A binder for the Mut7-C RNAse domain-containing protein from Desulfobacterales faces a site where oily side chains lie among polar and charged ones. Covering the oily groups releases water, but any polar group buried along the way needs a new partner. The binding effects described here, like the structures, are inferred by computation and have not been observed.

The target sequence, possibly a single domain of the protein: MGKSATIRFAADKNVGKLAKWLRLLGFDTLYESDAPKAGTTGFWEKDRIFLTRTKKRFLGHTGLQHHIFISSDRVADQLVEVIQTLGFVSADLRLFSRCIRCNQPIKTVGKEEVVASVPEYVWEIHDVFKSCGSCGRVYWPGSHIERSYKMITRLFS

The starting design, a 92-residue helical minibinder: QEELEEEFAKMSEDDIIFMFLMYLLMRREGKKEQYVRFQTLLLKMAAVNPKALEFFLKNAKSANFGSSGSEYYDEAFQRLYEEFEALAKELQ

A model of the two together, with the target as the first chain:
Amino acid sequence: MGKSATIRFAADKNVGKLAKWLRLLGFDTLYESDAPKAGTTGFWEKDRIFLTRTKKRFLGHTGLQHHIFISSDRVADQLVEVIQTLGFVSADLRLFSRCIRCNQPIKTVGKEEVVASVPEYVWEIHDVFKSCGSCGRVYWPGSHIERSYKMITRLFS
Amino acid sequence: QEELEEEFAKMSEDDIIFMFLMYLLMRREGKKEQYVRFQTLLLKMAAVNPKALEFFLKNAKSANFGSSGSEYYDEAFQRLYEEFEALAKELQ
């Protein structure tokens, strides 16, 4: 049981990049600025961890069981703060399992399902695609983070 | 090998952040074989990407995971930091 399957976040308006990164790492993360459109129903669910850079909100009563104050304005330091506070390890990550844009799970889709949704050169050279059923965004190997992830996995093969 | 160095030189801030996070997680897990190989990768990246070198120097000290027991600090991490400092001196 990885922590990404059980840990969920509610990200304040001032940690938008952090929210995006947490989604990339596979964590269910609602972002407050998405509220009117992106289905932020459940933002205030009590088992979500509230992430904020605002001291008043950190100390306030949100109804959420846990608050984490994010002290840095740089996303790399913010990620380290979250990792250190929650103690998660690489086995807790579910990379490429969740849409960065809308926070919904993404799923593997047939190559023919996305022929109109990706550049022709991408479609021709890749066999595996994922998509978000909510926003339609298509994911494939060759993004910046995916290249870095492949490089890491080659080191361990 | 030259192809890898060209790719490292072009890596964005996001790539650098991700590589560093994966390194920290592997050290936290105590998988020496994996993180030693990863240290070599970080050094190669820092040698050709000044933004990566600056990032690793700034964040290596602050990212030393302290818990009661200091489980994630070791001699290999100290050596890596010293190598980053040596590279930074050469680039002045």
């Amino acid at each position: 049981m990885g922590k990404s399957a059980t840990i969920r976040f509610a990200a304040d308006k001032n940690v938008g990049k952090l929210a995006k990164w947490l989604r990339l790492l596979g964590f269910d993360t609602l972002y407050e600025s998405d509220a009117p459109k992106a289905g932020t129903t459940g933002f205030w669910e009590k088992d979500r961890i509230f992430l904020t850079r605002t001291k008043k909100r950190f100390l306030g009563h949100t109804g959420l069981q846990h608050h984490i104050f994010i002290s840095s304005d740089r996303v790399a330091d913010q990620l380290v703060e979250v990792i250190q506070t929650l103690g998660f390890v690489s086995a807790d990550l579910r990379l490429f399992s969740r849409c960065i844009r809308c926070n919904q799970p993404i799923k593997t889709v047939g190559k023919e399902e996305v022929v109109a949704s990706v550049p022709e050169y991408v479609w021709e050279i890749h066999d595996v695609f994922k998509s978000c059923g909510s926003c339609g965004r298509v994911y494939w190997p060759g993004s910046h983070i995916e290249r870095s992830y492949k490089m890491i996995t080659r080191l361990f093969s | 090998q030259e192809e890898l160095e060209e790719e490292f030189a072009k890596m964005s801030e996001d790539d650098i952040i991700f590589m560093f996070l994966m390194y920290l997680l592997m050290r936290r897990e105590g998988k020496k074989e994996q993180y030693v190989r990863f240290q070599t990768l970080l050094l190669k990246m820092a040698a050709v990407n000044p933004k990566a070198l600056e990032f690793f120097l700034k964040n290596a000290k602050s990212a030393n995971f302290g818990s009661s027991g200091s489980e994630y600090y070791d001699e290999a991490f100290q050596r890596l930091y010293e190598e980053f400092e040596a590279l930074a001196k050469e680039l002045q």

Substitutions are always in the binder, and target residues are identified as such.

## Candidate 1

Problem: How does Leu21Val + Glu29Asp + Ser62Thr compare with the starting design?

Solution: It outperforms the start in silico and becomes the running best. In helix 2, Val21 keeps leucine's contact with target Leu79, while Asp29 retains a hydrogen bond to target Ser90 but loses the backbone bond and the contact with target Val89. In helix 4, Thr62 hydrogen-bonds to target Asp77, where serine had no steady partner. Binder Asp14 also gains a bond to target His144. The new bonds may explain the gain, though no substitution is isolated.

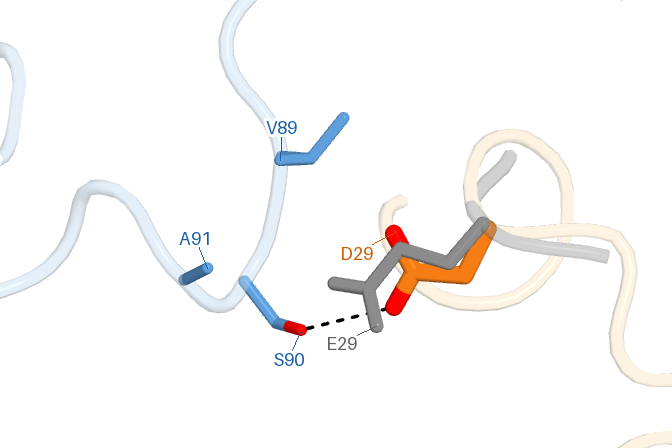
Glu29Asp beside target Val89, Ser90 and Ala91, with the old side chain gray, the new one orange and the target's residues blue. Each close-up shows one of several predicted models, with close polar atoms joined by dashes; the discussion ignores those that don't recur across predictions.

## Candidate 2

Problem: What follows from Phe8His + Asp14Glu?

Solution: Predicted binding is far weaker, with no reliable placement of the binder. In the running best, Phe8 of helix 1 rests on target Met151, and Asp14 of helix 2 meets target Trp21 and His144. Histidine is a more polar partner for methionine, and glutamate's extra length may misplace the acid.

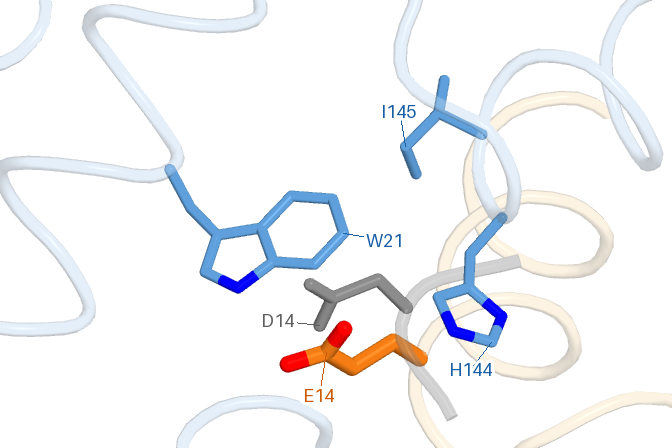
Asp14Glu with target Trp21, His144 and Ile145.

## Candidate 3

Problem: How does Asp14Asn + Phe38His fare?

Solution: It underperforms the running best in silico. Asn14 stays against target Trp21 but loses target His144. In helix 3, Phe38 touches target Ile152, Leu155 and Phe156, whereas His38 keeps only Ile152. Binder Arg37 also loses its bond to the backbone of target Leu155. A smaller, polar ring probably covers this oily patch less well.

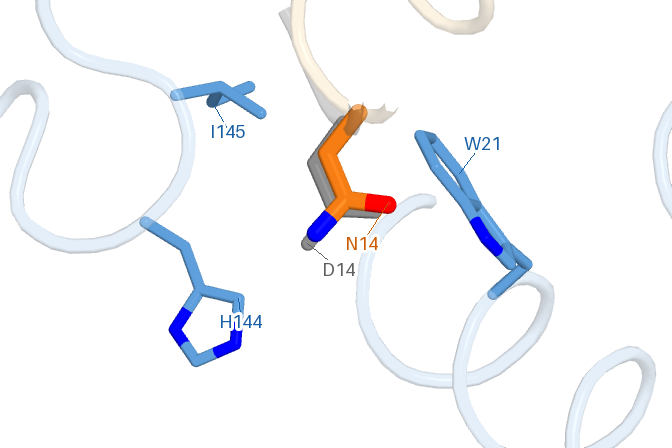
Asp14Asn near target Trp21, His144 and Ile145.

## Candidate 4

Problem: What does Phe18Pro + Met26Tyr do in helix 2?

Solution: The pair is predicted to be very harmful, leaving the binding mode unresolved. Phe18 ordinarily sits among target Trp21, Leu95, Ile145 and Ile152, and Met26 meets target Phe156. Proline removes the ring and a backbone hydrogen-bond donor, so it may both empty the pocket and distort the helix. Tyrosine's share is unknown.

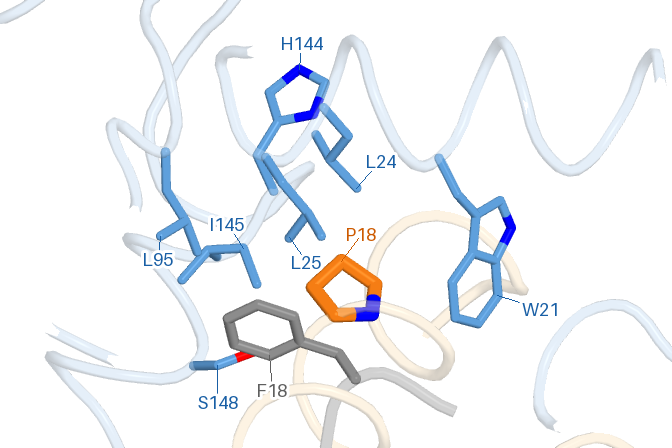
Phe18Pro amid target Trp21, Leu95, Ile145 and Ser148.

## Candidate 5

Problem: What is the effect of Phe8Tyr + Asp15Leu + Leu41Gln?

Solution: It is expected to reduce affinity sharply, and no dependable complex emerges. Asp15 in helix 2 hydrogen-bonds to target Ser148 and the backbone of target Arg147, which leucine's side chain cannot do. The other substitutions add polarity where Phe8 meets target Met151 and Leu41 grazes target Met151 and Leu155.

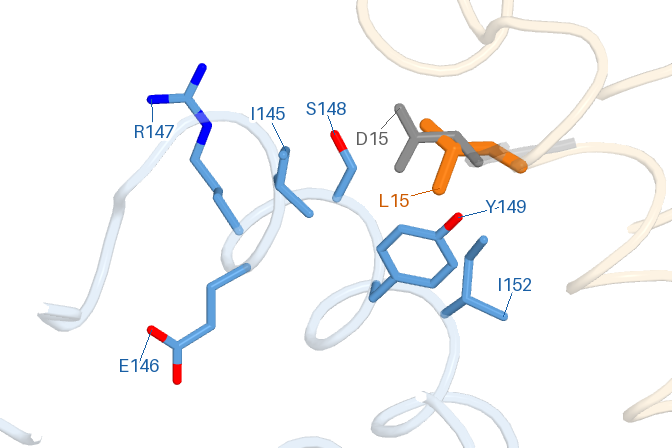
Asp15Leu beside target Ile145, Arg147 and Ser148.

## Candidate 6

Problem: How does the complex respond to Leu25Arg + Lys58Glu + Ala63Pro?

Solution: These are predicted to destabilize it severely, and the binder's position becomes uncertain. Binder Leu25 nestles among target Ile83, Phe88, Val89, Ser90 and Leu93, a mostly oily setting unlikely to suit a charge. Lys58 and Ala63 only brush the target, but proline could disrupt helix 4.

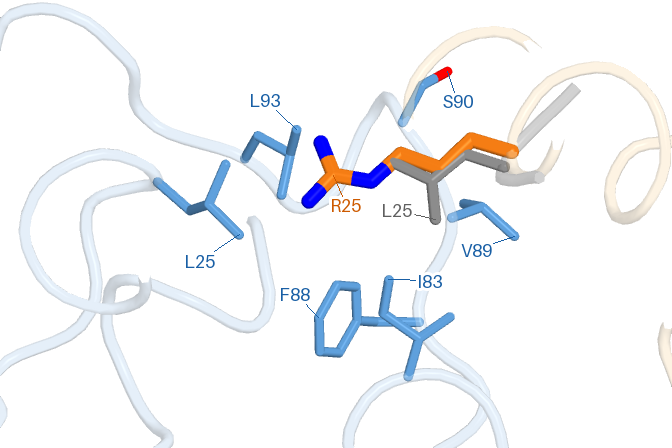
Leu25Arg laid onto the earlier design's pose, among target Ile83, Phe88, Val89 and Leu93.

## Candidate 7

Problem: What comes of Leu4Phe + Glu7Gln + Phe20Glu?

Solution: Predicted binding is much weaker, without a trustworthy arrangement of the chains. In helix 1, Leu4 and Glu7 lie against target Met151, and Glu7 forms a salt bridge with target Arg147 that neutral glutamine cannot keep. Phe20 only skims target Val80, so an acid there might instead disturb the binder's own fold.

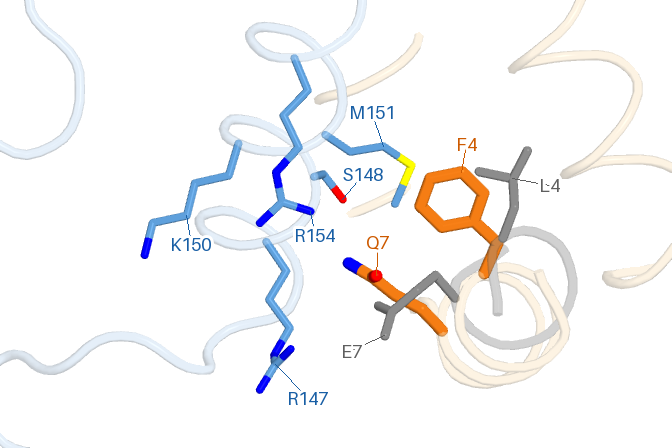
Glu7Gln and Leu4Phe near target Arg147, Met151 and Arg154.

## Candidate 8

Problem: How does Asp14Phe + Met19Phe + Phe38Trp perform?

Solution: It underperforms badly in silico, yielding no convincing bound structure. Phe14 cannot reproduce aspartate's bond to target His144. Met19 lies against target Ser148 and Ile152, and Phe38 also touches Ile152, so enlarging both may crowd that spot.

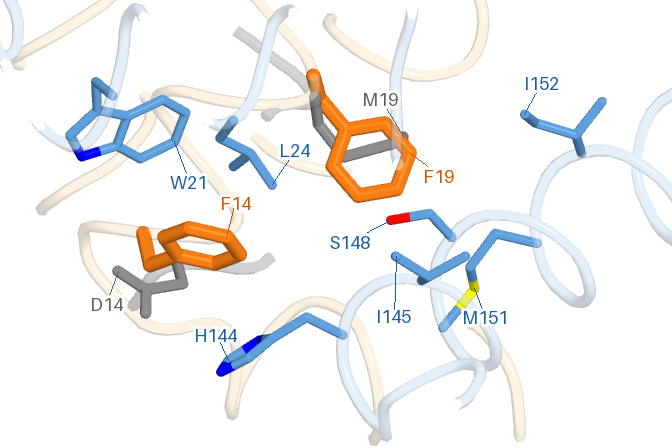
Asp14Phe and Met19Phe with target Trp21, His144, Ser148 and Ile152.

## Candidate 9

Problem: What happens with Lys10Gln + Phe18Asn + Arg28His?

Solution: A large loss of affinity is expected, and the docking is unclear. Gln10 removes a positive charge near target Arg147, which seems benign. However, Asn18 puts a small amide where a ring fills an oily pocket, and His28 may not reach the backbone of target Phe88 as arginine does.

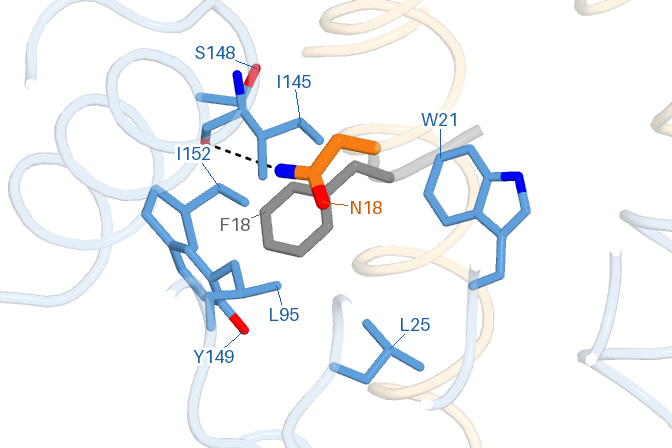
Phe18Asn among target Trp21, Leu95, Ile145 and Ile152.

## Candidate 10

Problem: What does Phe8Met + Asp14Tyr + Phe20Lys do to the complex?

Solution: It is predicted to destabilize the complex greatly, with no credible fit found. Met8 removes the ring against target Met151, Tyr14 adds bulk beside target Trp21 and His144, and Lys20 brings a charge near target Val80. Every replacement of Asp14 so far accompanies a loss, hinting that a small acid suits the position, but none comes alone.

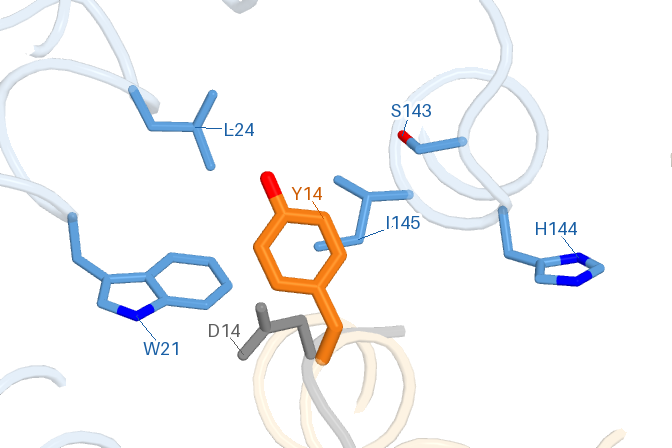
Asp14Tyr beside target Trp21, His144 and Ile145.

## Candidate 11

Problem: How does Leu4Phe + Leu25Ile compare with the running best?

Solution: Predicted binding is stronger, and both substitutions are carried forward. Phe4 keeps leucine's contact with target Met151. Ile25 lets go of target Ser90 but holds target Ile83, Phe88, Val89 and Leu93, while binder Met22 newly reaches target Leu93 and Leu95. Isoleucine's branching may let helix 2 settle more snugly. Binder Asp14 loses its bond to target His144, so that bond appears dispensable.

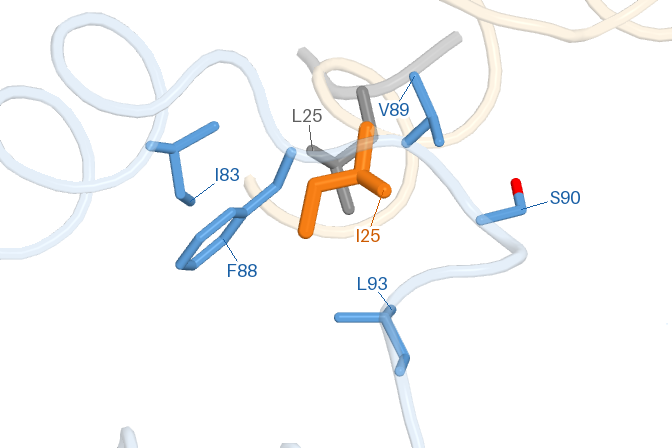
Leu25Ile among target Ile83, Phe88, Val89, Ser90 and Leu93.

## Candidate 12

Problem: What results from Phe4Leu + Leu41Met + Lys58Arg?

Solution: Predicted binding is about the same, so the running best stays. Leu4 still meets target Met151, and Met41 keeps leucine's contact with target Leu155. Arg58 sits near the like-charged target Arg74, while binder Arg28 gains a bond to target Gln84. Reverting position 4 without evident cost suggests that Ile25 matters more in candidate 11, though effects could cancel here.

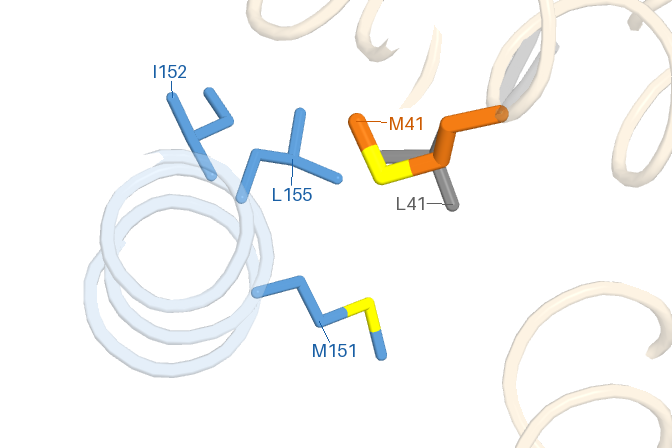
Leu41Met next to target Met151, Ile152 and Leu155.

## Candidate 13

Problem: What does Asn59Met + Phe65Arg + Gly66Val do in helix 4?

Solution: It is expected to enhance affinity greatly and becomes the running best. Asn59 only grazes the target, whereas Met59 lies on target Ala76 and Val80. Positions 65 and 66 previously lack steady contacts. Now Arg65 forms a salt bridge with target Glu81, and Val66 rests against target Glu81 and Gln84. Together they appear to give helix 4 a broader grip, pairing oily contact with complementary charge.

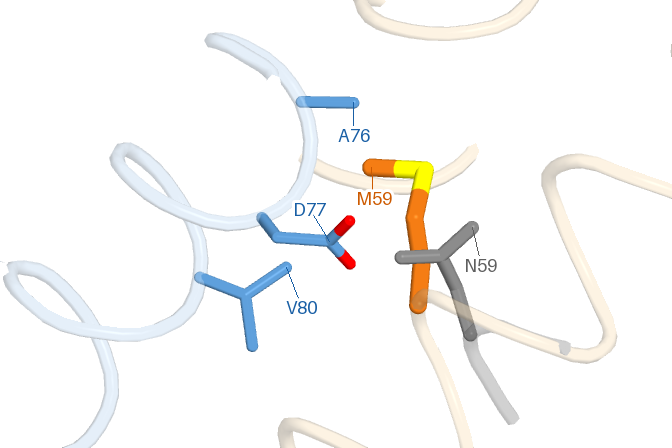
Asn59Met beside target Ala76, Asp77 and Val80.

## Candidate 14

Problem: What is the effect of Lys58Asn + Tyr72Arg?

Solution: The pair is predicted to be harmless, but no better, and is not kept. Asn58 removes a positive charge near target Arg74 while loosening contact with target Asp77. In a loop, Arg72 gives up tyrosine's contacts with target Thr85, Leu86 and Gly87. Those contacts may contribute little, or reduced repulsion may offset their loss.

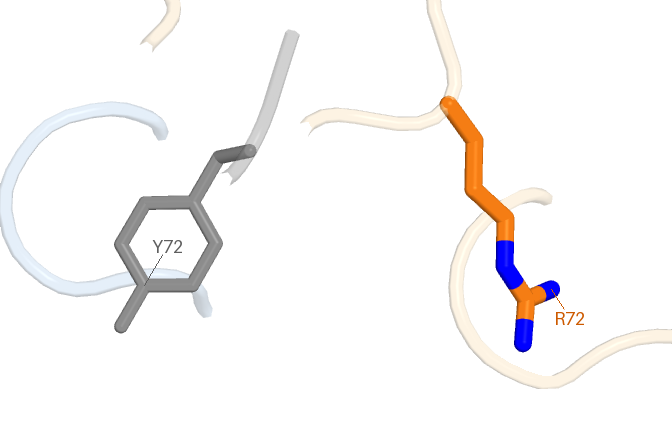
Tyr72Arg, with the old binder laid onto the new pose and no target residue close enough to draw.

## Candidate 15

Problem: How does Asp29Ser + Glu54Arg fare?

Solution: It matches the running best in silico without displacing it. Ser29 keeps aspartate's bonds to target Ser90 and its backbone, though it loses target Val89 and Ala91. Arg54 has no steady partner, where glutamate skims target Arg74, and binder Lys58 gains a salt bridge with target Asp77. Hydrogen bonding may matter more than charge at position 29.

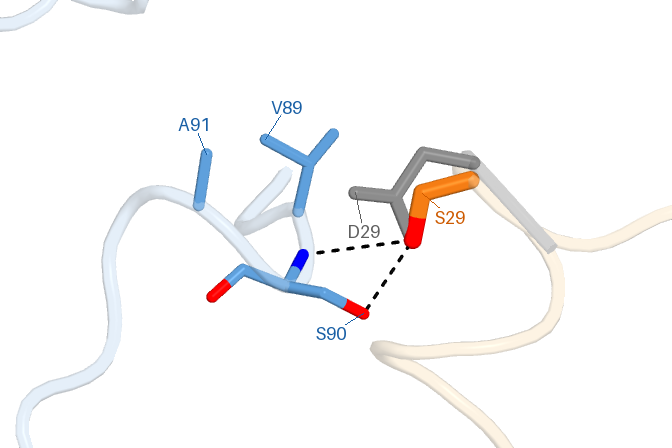
Asp29Ser by target Val89, Ser90 and Ala91.

## Candidate 16

Problem: What follows from Asp15Glu + Gln34Asn + Ser67Asn?

Solution: Affinity is expected to be essentially unchanged, and the running best stands. Glu15 keeps the bond to target Ser148 and trades one with target His144 for a salt bridge with target Arg147. Asn34 touches target Phe156 as glutamine does, and Asn67 meets target Gln84 more fully than serine. Either acid seems to suit position 15.

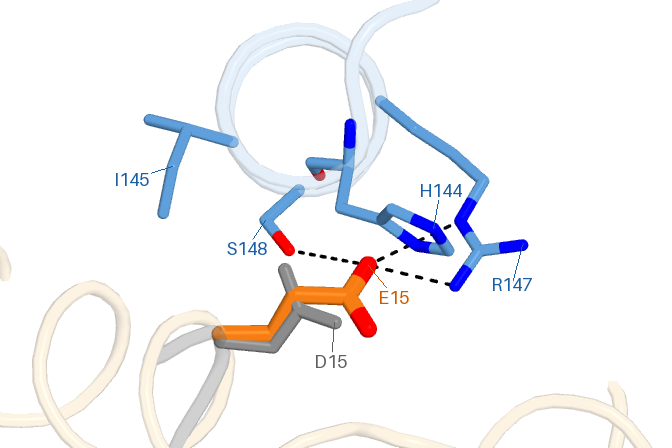
Asp15Glu near target His144, Arg147 and Ser148.

## Candidate 17

Problem: How does Glu7Gln + Phe38Trp + Met59Ala perform?

Solution: It is predicted to be very harmful and is set aside. Gln7 keeps the contact with target Met151. Trp38 retains target Ile152 and reaches target Tyr149, Thr153 and Phe156, but leaves target Leu155. Ala59 loses methionine's hold on target Ala76 and only brushes target Val80. Elsewhere, binder Met11, Asp15 and Phe18 shed contacts. The larger ring may shift the binder while alanine loosens helix 4, so wider contact at one position need not help.

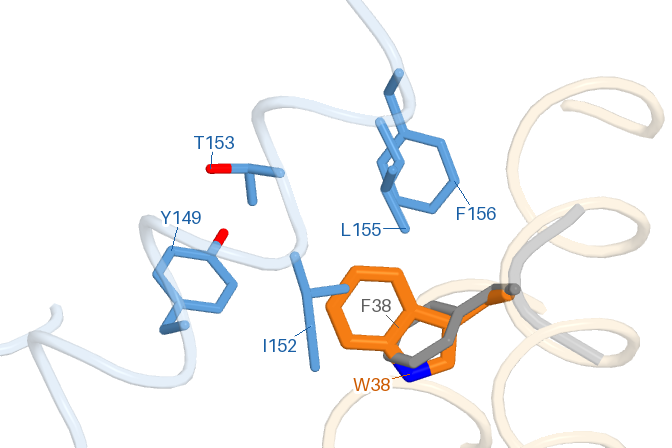
Phe38Trp with target Tyr149, Ile152, Thr153, Leu155 and Phe156.

## What this target wants

The overall best is candidate 13, which far outperforms the start in silico and has a confidently modelled interface. It carries Leu4Phe + Leu21Val + Leu25Ile + Glu29Asp + Asn59Met + Ser62Thr + Phe65Arg + Gly66Val.

Its sequence: QEEFEEEFAKMSEDDIIFMFVMYLIMRRDGKKEQYVRFQTLLLKMAAVNPKALEFFLKMAKTANRVSSGSEYYDEAFQRLYEEFEALAKELQ

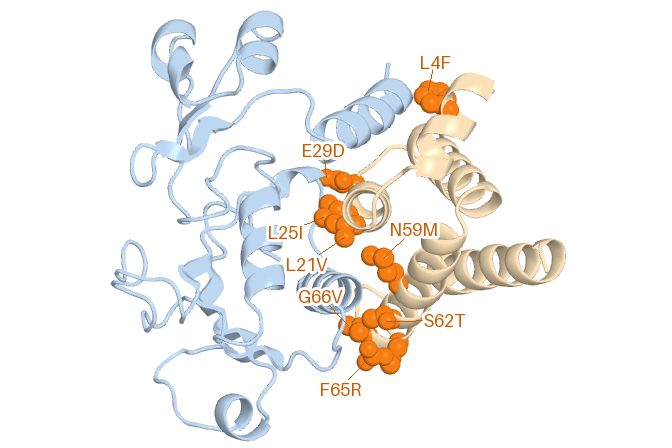
The final complex, with the target pale blue, the binder pale orange and side chains that differ from the start as orange spheres.

The predictions favor an oily central face on binder helix 2: phenylalanine at 18 against target Trp21, Leu95 and Ile152, methionine at 22, and branched aliphatic residues at 21 and 25 near target Ile83. On the flanks, they favor binder Phe8 against target Met151 and binder Phe38 against target Ile152 and Leu155.

Around this core, the predictions favor aspartate at binder position 14, an acid at 15 for target Ser148, and a small hydrogen-bonding residue at 29 for target Ser90. On helix 4, they favor Met59 over target Ala76 and Val80, Thr62 at target Asp77, and Arg65 with Val66 at target Glu81.

Because substitutions come in groups, the cautions are inferences too. The predictions disfavor proline within helices, polar or charged residues at binder positions 18 and 25, bulky rings at 14, histidine or tryptophan at 38, and stripping the side chains at 15 and 59 of their hydrogen bonding or reach.